Tuning an antibody against an AraC family regulator

The target is an AraC family transcriptional regulator from Betaproteobacteria, or possibly one domain of it: MFLLLTYTRLGTDDIDKLQRARDLMQSHMDRALTIAYLSAAVGMNECKFKQGFRELFGAPPHRFLQELRMRRAWTLLESGSRVAQAAYAVGYEHPANFSVAFTRYFGRTPKSVR

The starting binder is an antibody Fv: VH: QVQLQESGPGLVAPSQSLSITCTVSGFSLTEYLVNWVRQPPGKGLEWLGMISGDGSTYYNSALKSRLSISKDNSKSQVFLKMNSLHTDDTARYYCAREDDNAFDYWGQGTTVTVSS VL: DIVLTQSPASLSASVGETVTITCRASGNINSYLAWYQQKQGKSPQLLVYYADELADGVPSRFSGSGSGTQYSLKINSLQPDDFGSYYCQHAYSASMTFGGGTKLEIK

Here is the predicted structure of the unmutated complex.
């Protein structure tokens, strides 16, 4: 009861804004998608954005975006994309940092999936 | 219940090799990363390296030439080997589980002293 | 390698006070930052991951914040159990590093 009341403060307008932020992550994950950018793009302050996003989607924005990027990267690698191509497609400027992040997330290297 | 426990030699002579075993329970080594961290007496934490679920390893660049991390998934054991020991390698050595890019469970650590 | 610089190296505070510890990265780490508490003679314990996510069982008086190269750990209403050492750590590149630590002592 108490926890549900704490997590149900989002209005309809807030839900629409947060859903637009999720859609931006899904469609533009190759871009720099900072909290500052996402919150501004949907017209929310950063604090309310982070709290509301976690309540609505069950994960904080950074974790949610990482999951989207890593799962997209997996699909690209499985389809035969080169490691650098997958890295750029999901918003990493440096393929080496992508490879580390991928390995930390999945427990396997990007090359092992190709 | 997740647990990690380090077992090491205690005292080792300079120029010799250090071998430490991390025995884990409550999780599978194929599903989680394990990291090694050391702490010299009275000093801060230093990351040594890690081993992933598929056995891939990454090492601290300053120590890479002396380090080897391996594991036996069936025995739930992770191994740290460090060659060419110096007295500066005296430290408490920890293994830790990694989840979400952070170390959520740590062993108690084992003290290794490098001395004649 | 990315270097983490913690400040202050030590501080003294009273029970009930609020303190802030900072961690500066030499390059962008994209919020891949964790905070640990280590009490004398004990193993480190995770407090915060992803810069601002509390680990399970951590009291809400702890909070993390920051992005890019600038990060902070805030402890509201200090309790006796909060005194000890605090470390930041990044997981952005292949070679992780820890900050130099901050010792929080009772005044």

The site is largely helical and rich in positive charge. The heavy chain (HC) meets target Arg104 and the loop around Gly107, while the light chain (LC) faces target Lys50, Arg54, His62, Arg63 and Gln66. Binder residues carry an HC or LC prefix, target residues carry none, and numbering is sequential along each chain. Every structure and binding outcome here is a prediction from a modelled interface, not a measurement. Each mutant is compared with the template, the best design so far.

1. What happens with tyrosine in place of HC Glu98 and leucine in place of LC Met96? The modelled interface deteriorates sharply. In the template, these CDR3 residues meet Arg104, the glutamate through a salt bridge and the methionine through packing. The mutant has no reliable pose, so the lost charge is only a suspect.

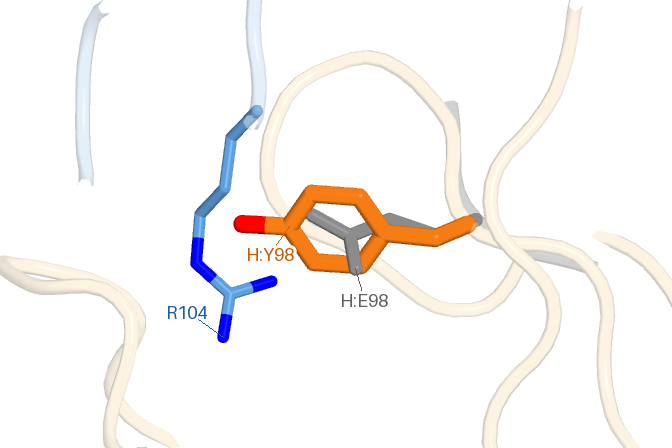
Tyrosine in place of HC Glu98, overlaid on the template pose, with the old side chain gray, the new one orange and target Arg104 blue. Here and below, any dashes link polar atoms that lie close in one sampled model; only those that persist from model to model count as bonds in the text.

2. What about phenylalanine in place of LC Ser93 and glutamate in place of LC Met96, both in CDR-L3? This mutant underperforms in silico and cannot be placed confidently. The serine only grazes Asn97, Val100 and Arg104. Although glutamate complements the charge of Arg104, it may be a poor substitute for methionine's flexible, nonpolar packing.

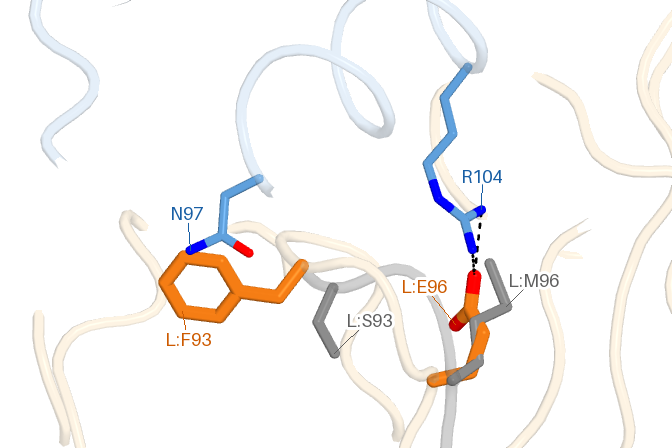
Phenylalanine in place of LC Ser93 and glutamate in place of LC Met96, with target Asn97 and Arg104.

3. How do alanine in place of LC Ser31 and threonine in place of LC Glu53 fare? The prediction is essentially unchanged, and the template stays. Alanine still rests against His62. Threonine keeps the Pro60 contact but loses the Arg54 salt bridge, suggesting that this bridge is dispensable.

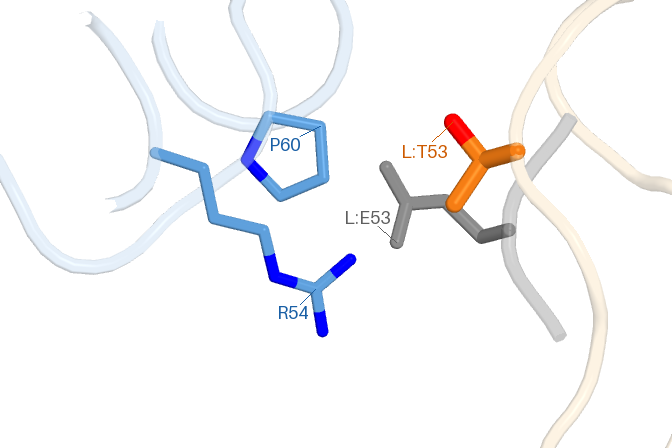
Threonine in place of LC Glu53, with target Arg54 and Pro60.

4. What follows from asparagine in place of HC Asp54 and glycine in place of LC Tyr32? The pair is predicted to destabilize the complex severely. The aspartate bonds backbone to backbone with Gly107 and touches Arg108, while the tyrosine packs against and hydrogen-bonds to Gln66. No dependable pose emerges, but since asparagine could keep a backbone bond, the missing ring seems the likelier cause.

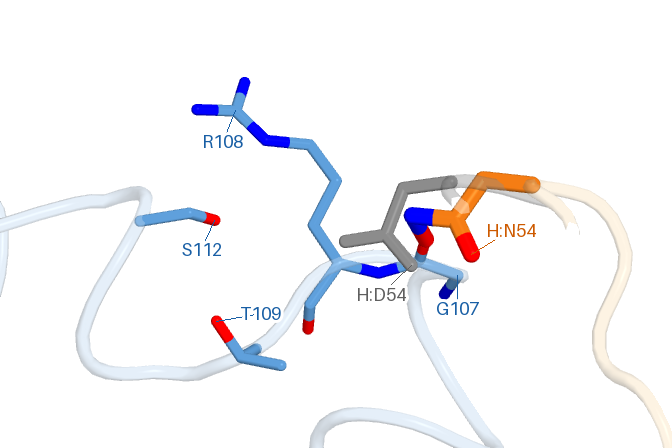
Asparagine in place of HC Asp54, with target Gly107, Arg108 and Thr109.

5. And aspartate in place of HC Asn101, with glutamate in place of LC Ser31? The mutant underperforms badly in silico. The template's asparagine hydrogen-bonds to Gln66 and its serine lies against His62, but the new contacts are uncertain. Evidently a positive target does not welcome acids everywhere.

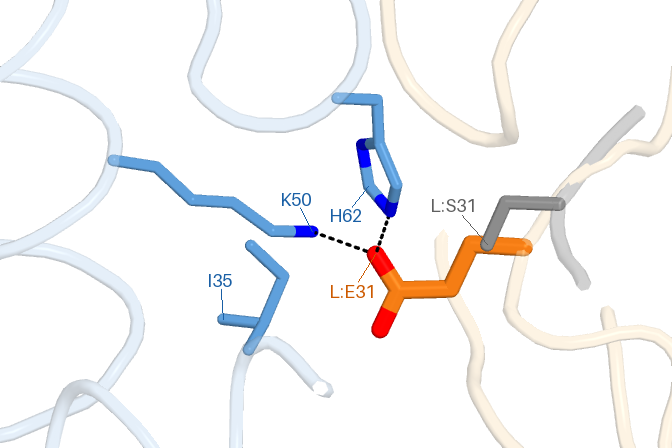
Glutamate in place of LC Ser31, with target Ile35, Lys50 and His62.

6. What does proline do in place of both HC Tyr58 and HC Glu98? The modelled interface deteriorates greatly, leaving no trustworthy pose. The mutations remove the ring covering Val100 and Thr103 and the acid paired with Arg104. Proline may also distort the backbone.

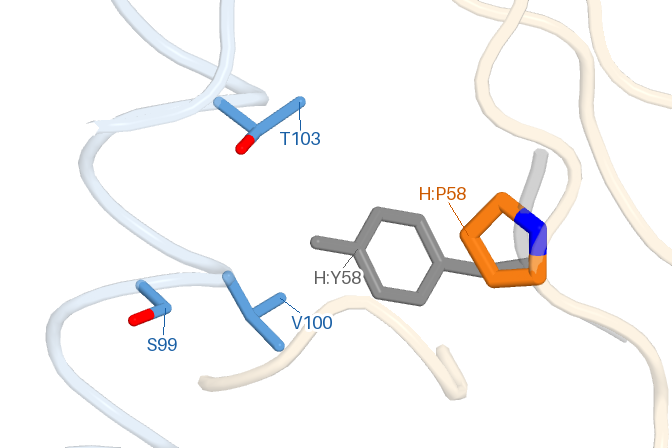
Proline in place of HC Tyr58, overlaid on the template pose, with target Ser99, Val100 and Thr103.

7. How about tyrosine in place of LC Asp52 and arginine in place of LC Ser93? Together they are predicted to destabilize the complex strongly. The acid that pairs with Lys50 disappears, and a positive side chain replaces a serine near Arg104. Repulsion is plausible, though the pose is too uncertain to show it.

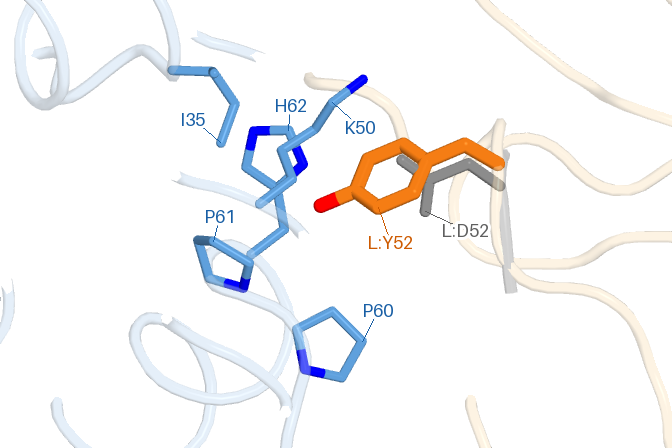
Tyrosine in place of LC Asp52, with target Lys50, Pro60 and His62.

8. What comes of asparagine in place of HC Leu33 and aspartate in place of LC Asn30, both in CDR1 loops? The mutant outperforms in silico and becomes the template. HC Asn33 trades packing against Arg104 for a hydrogen bond to its backbone. LC Asp30 forms a salt bridge with Arg69, where asparagine has no lasting partner. These gains seem to outweigh the loss of the bond between LC Tyr32 and Gln66.

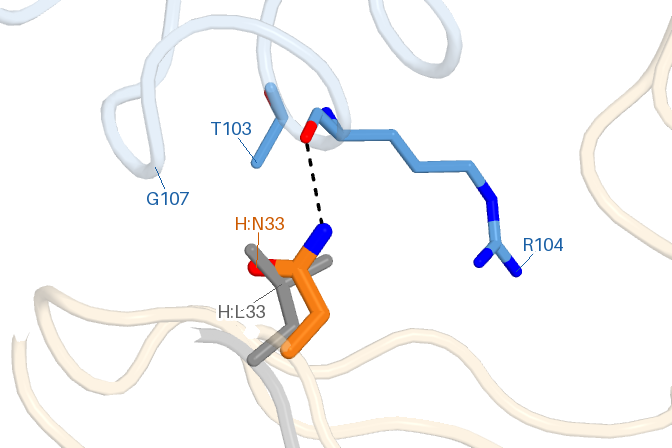
Asparagine in place of HC Leu33, with target Thr103, Arg104 and Gly107.

9. What about tryptophan in place of HC Asn33 and serine in place of LC Tyr50? The modelled interface deteriorates steeply, and its geometry is unresolved. Tryptophan may be too bulky where asparagine bonds to the Arg104 backbone, and serine too small to replace a ring lying against His62.

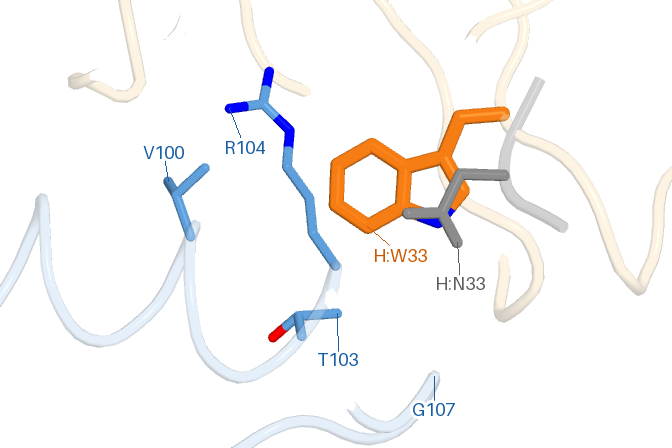
Tryptophan in place of HC Asn33, with target Val100, Thr103, Arg104 and Gly107.

10. How do glutamate in place of HC Asp54 and histidine in place of LC Tyr50 fare? The modelled interface improves, and both CDR2 mutations are kept. Glutamate makes the same Gly107 and Arg108 contacts as aspartate. Histidine only brushes His62 and Gln66, whereas tyrosine packs against His62. These contacts do not explain the gain.

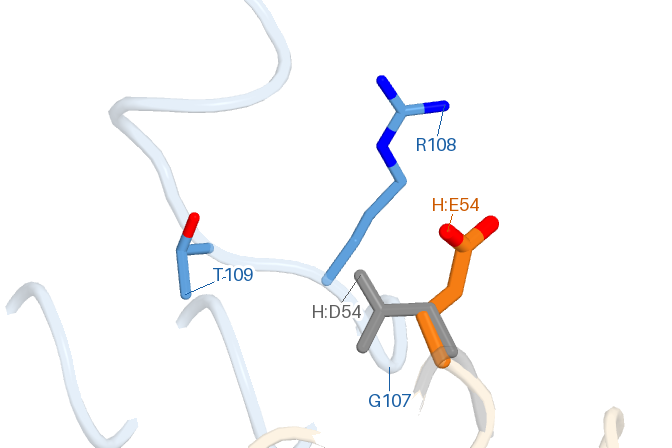
Glutamate in place of HC Asp54, with target Gly107, Arg108 and Thr109.

11. What happens with threonine in place of HC Ser56 and lysine in place of HC Asp99? This mutant outperforms by a wide margin in silico and is the new template. Serine scarcely reaches Thr103 and Thr109, but threonine settles against Thr103, plausibly through its extra methyl group. Neither residue at HC position 99 holds a target contact, so any effect there is probably indirect. LC Asp30 and LC Tyr32 also gain contacts with His62.

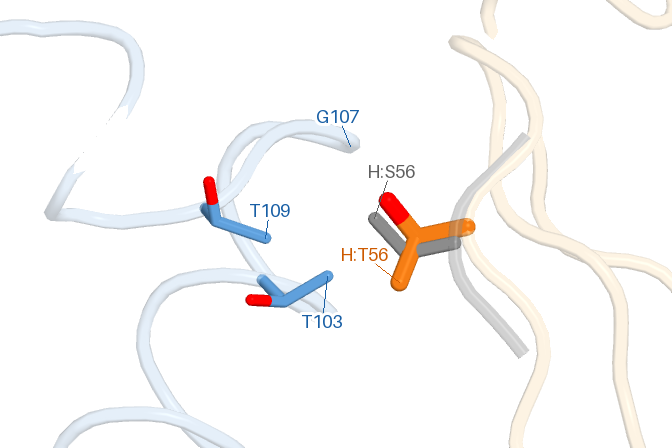
Threonine in place of HC Ser56, with target Thr103, Gly107 and Thr109.

12. What if leucine returns in place of HC Asn33, and serine in place of HC Thr56? The modelled interface deteriorates markedly. The asparagine's bond to the Arg104 backbone and the threonine's packing against Thr103 are lost, and LC Ala94 releases Val100 and Arg104. At least one of the two positions matters, but their shares cannot be separated.

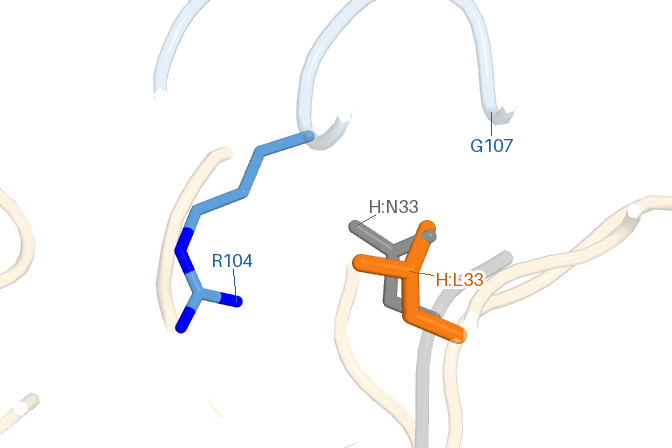
Leucine in place of HC Asn33, with target Arg104 and Gly107.

13. And glutamine in place of HC Glu98, with leucine in place of LC Ser93? The pair is predicted to destabilize the complex greatly, with no credible pose. Glutamine keeps glutamate's shape but cannot form the Arg104 salt bridge. Leucine may also crowd a spot where serine just skims the target.

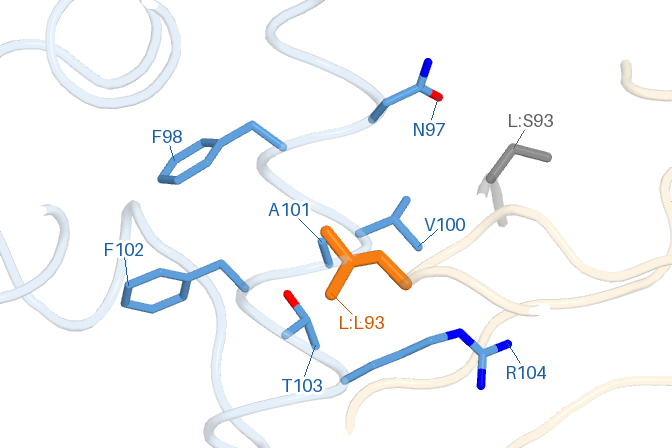
Leucine in place of LC Ser93, overlaid on the template pose, with target Asn97 through Arg104.

14. What do histidine in place of HC Ser52 and valine in place of LC Tyr32 bring? The mutant underperforms heavily in silico. Histidine keeps serine's Gly107 contacts and reaches Arg104, but valine loses tyrosine's hold on His62, Gln66 and Tyr92. The binder shifts, and HC Asn33 and HC Glu54 lose their bonds to the target backbone, apparently outweighing any local gain.

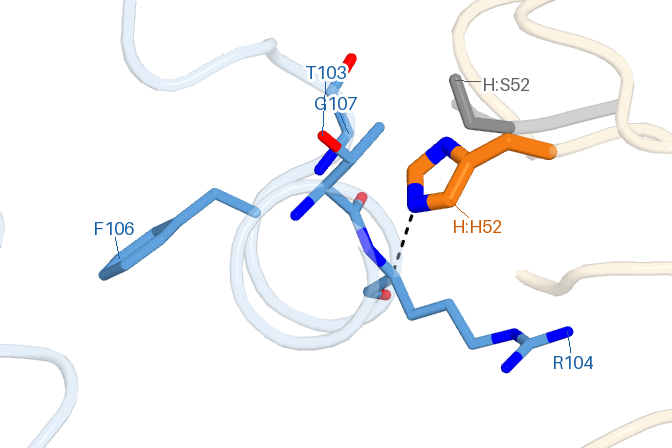
Histidine in place of HC Ser52, with target Thr103, Arg104, Phe106 and Gly107.

15. What if aspartate returns in place of HC Glu54, and asparagine in place of LC Asp30? The modelled interface holds about level, and the template stays. The backbone hydrogen bonds to Gly107 and His62 survive. This hints that HC Asn33 and LC His50 matter more to the gains in mutants 8 and 10, although neither is tested alone.

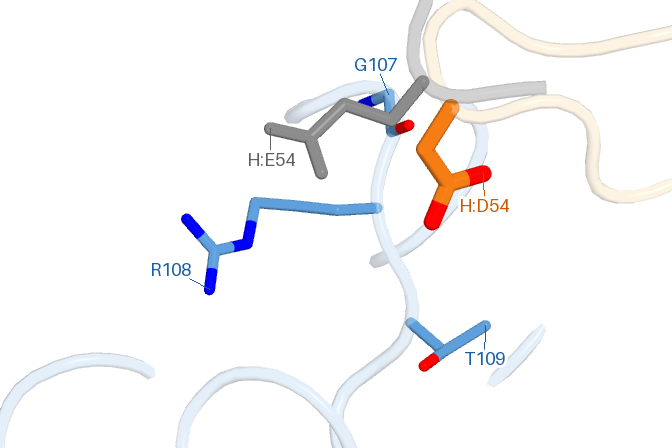
Aspartate in place of HC Glu54, with target Gly107, Arg108 and Thr109.

16. How about isoleucine in place of HC Gly55 and arginine in place of LC Tyr32? The modelled interface deteriorates drastically. Glycine grazes Gly107 and tyrosine engages His62, Gln66 and Tyr92, but neither replacement finds a steady partner, and the binder moves. Isoleucine may strain CDR-H2, and arginine may suit this positive surface poorly.

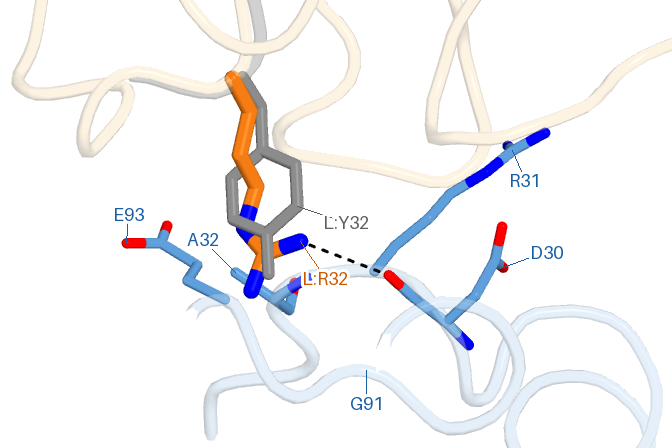
Arginine in place of LC Tyr32, with the template overlaid on the new pose beside target Asp30, Arg31, Ala32, Gly91 and Glu93.

The best design is mutant 11, which far outperforms the start in silico and has a confidently predicted interface. It carries HC Asn33, HC Glu54, HC Thr56, HC Lys99, LC Asp30 and LC His50.

Its sequence is: VH: QVQLQESGPGLVAPSQSLSITCTVSGFSLTEYNVNWVRQPPGKGLEWLGMISGEGTTYYNSALKSRLSISKDNSKSQVFLKMNSLHTDDTARYYCAREKDNAFDYWGQGTTVTVSS VL: DIVLTQSPASLSASVGETVTITCRASGNIDSYLAWYQQKQGKSPQLLVYHADELADGVPSRFSGSGSGTQYSLKINSLQPDDFGSYYCQHAYSASMTFGGGTKLEIK

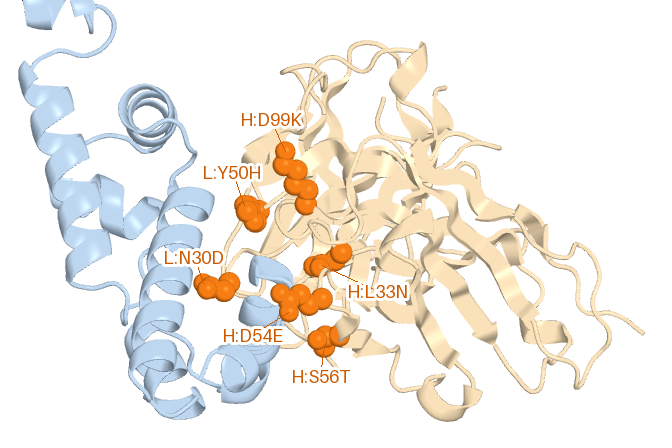
The final complex, with the target pale blue, the binder pale orange and side chains that differ from the start as orange spheres.

The predictions favor a binder that surrounds Arg104, with an acid at HC 98, methionine packing from HC 50 and LC 96, and a compact hydrogen-bonding residue at HC 33. Nearby, they favor threonine at HC 56 and tyrosine at HC 58 against Thr103, with small residues at HC 52 and HC 55 beside Gly107. Across the site, the preferred design sets LC Tyr32 and LC His50 against His62, an amide at HC 101 against Gln66, and acids at HC 100 and LC 52 against Arg63 and Lys50, respectively.

Modest changes appear tolerated at HC 54, LC 30, LC 31 and LC 53. Bearing in mind that all mutations come in pairs, the predictions argue against neutralizing HC Glu98, removing the ring of LC Tyr32 or enlarging LC Ser93.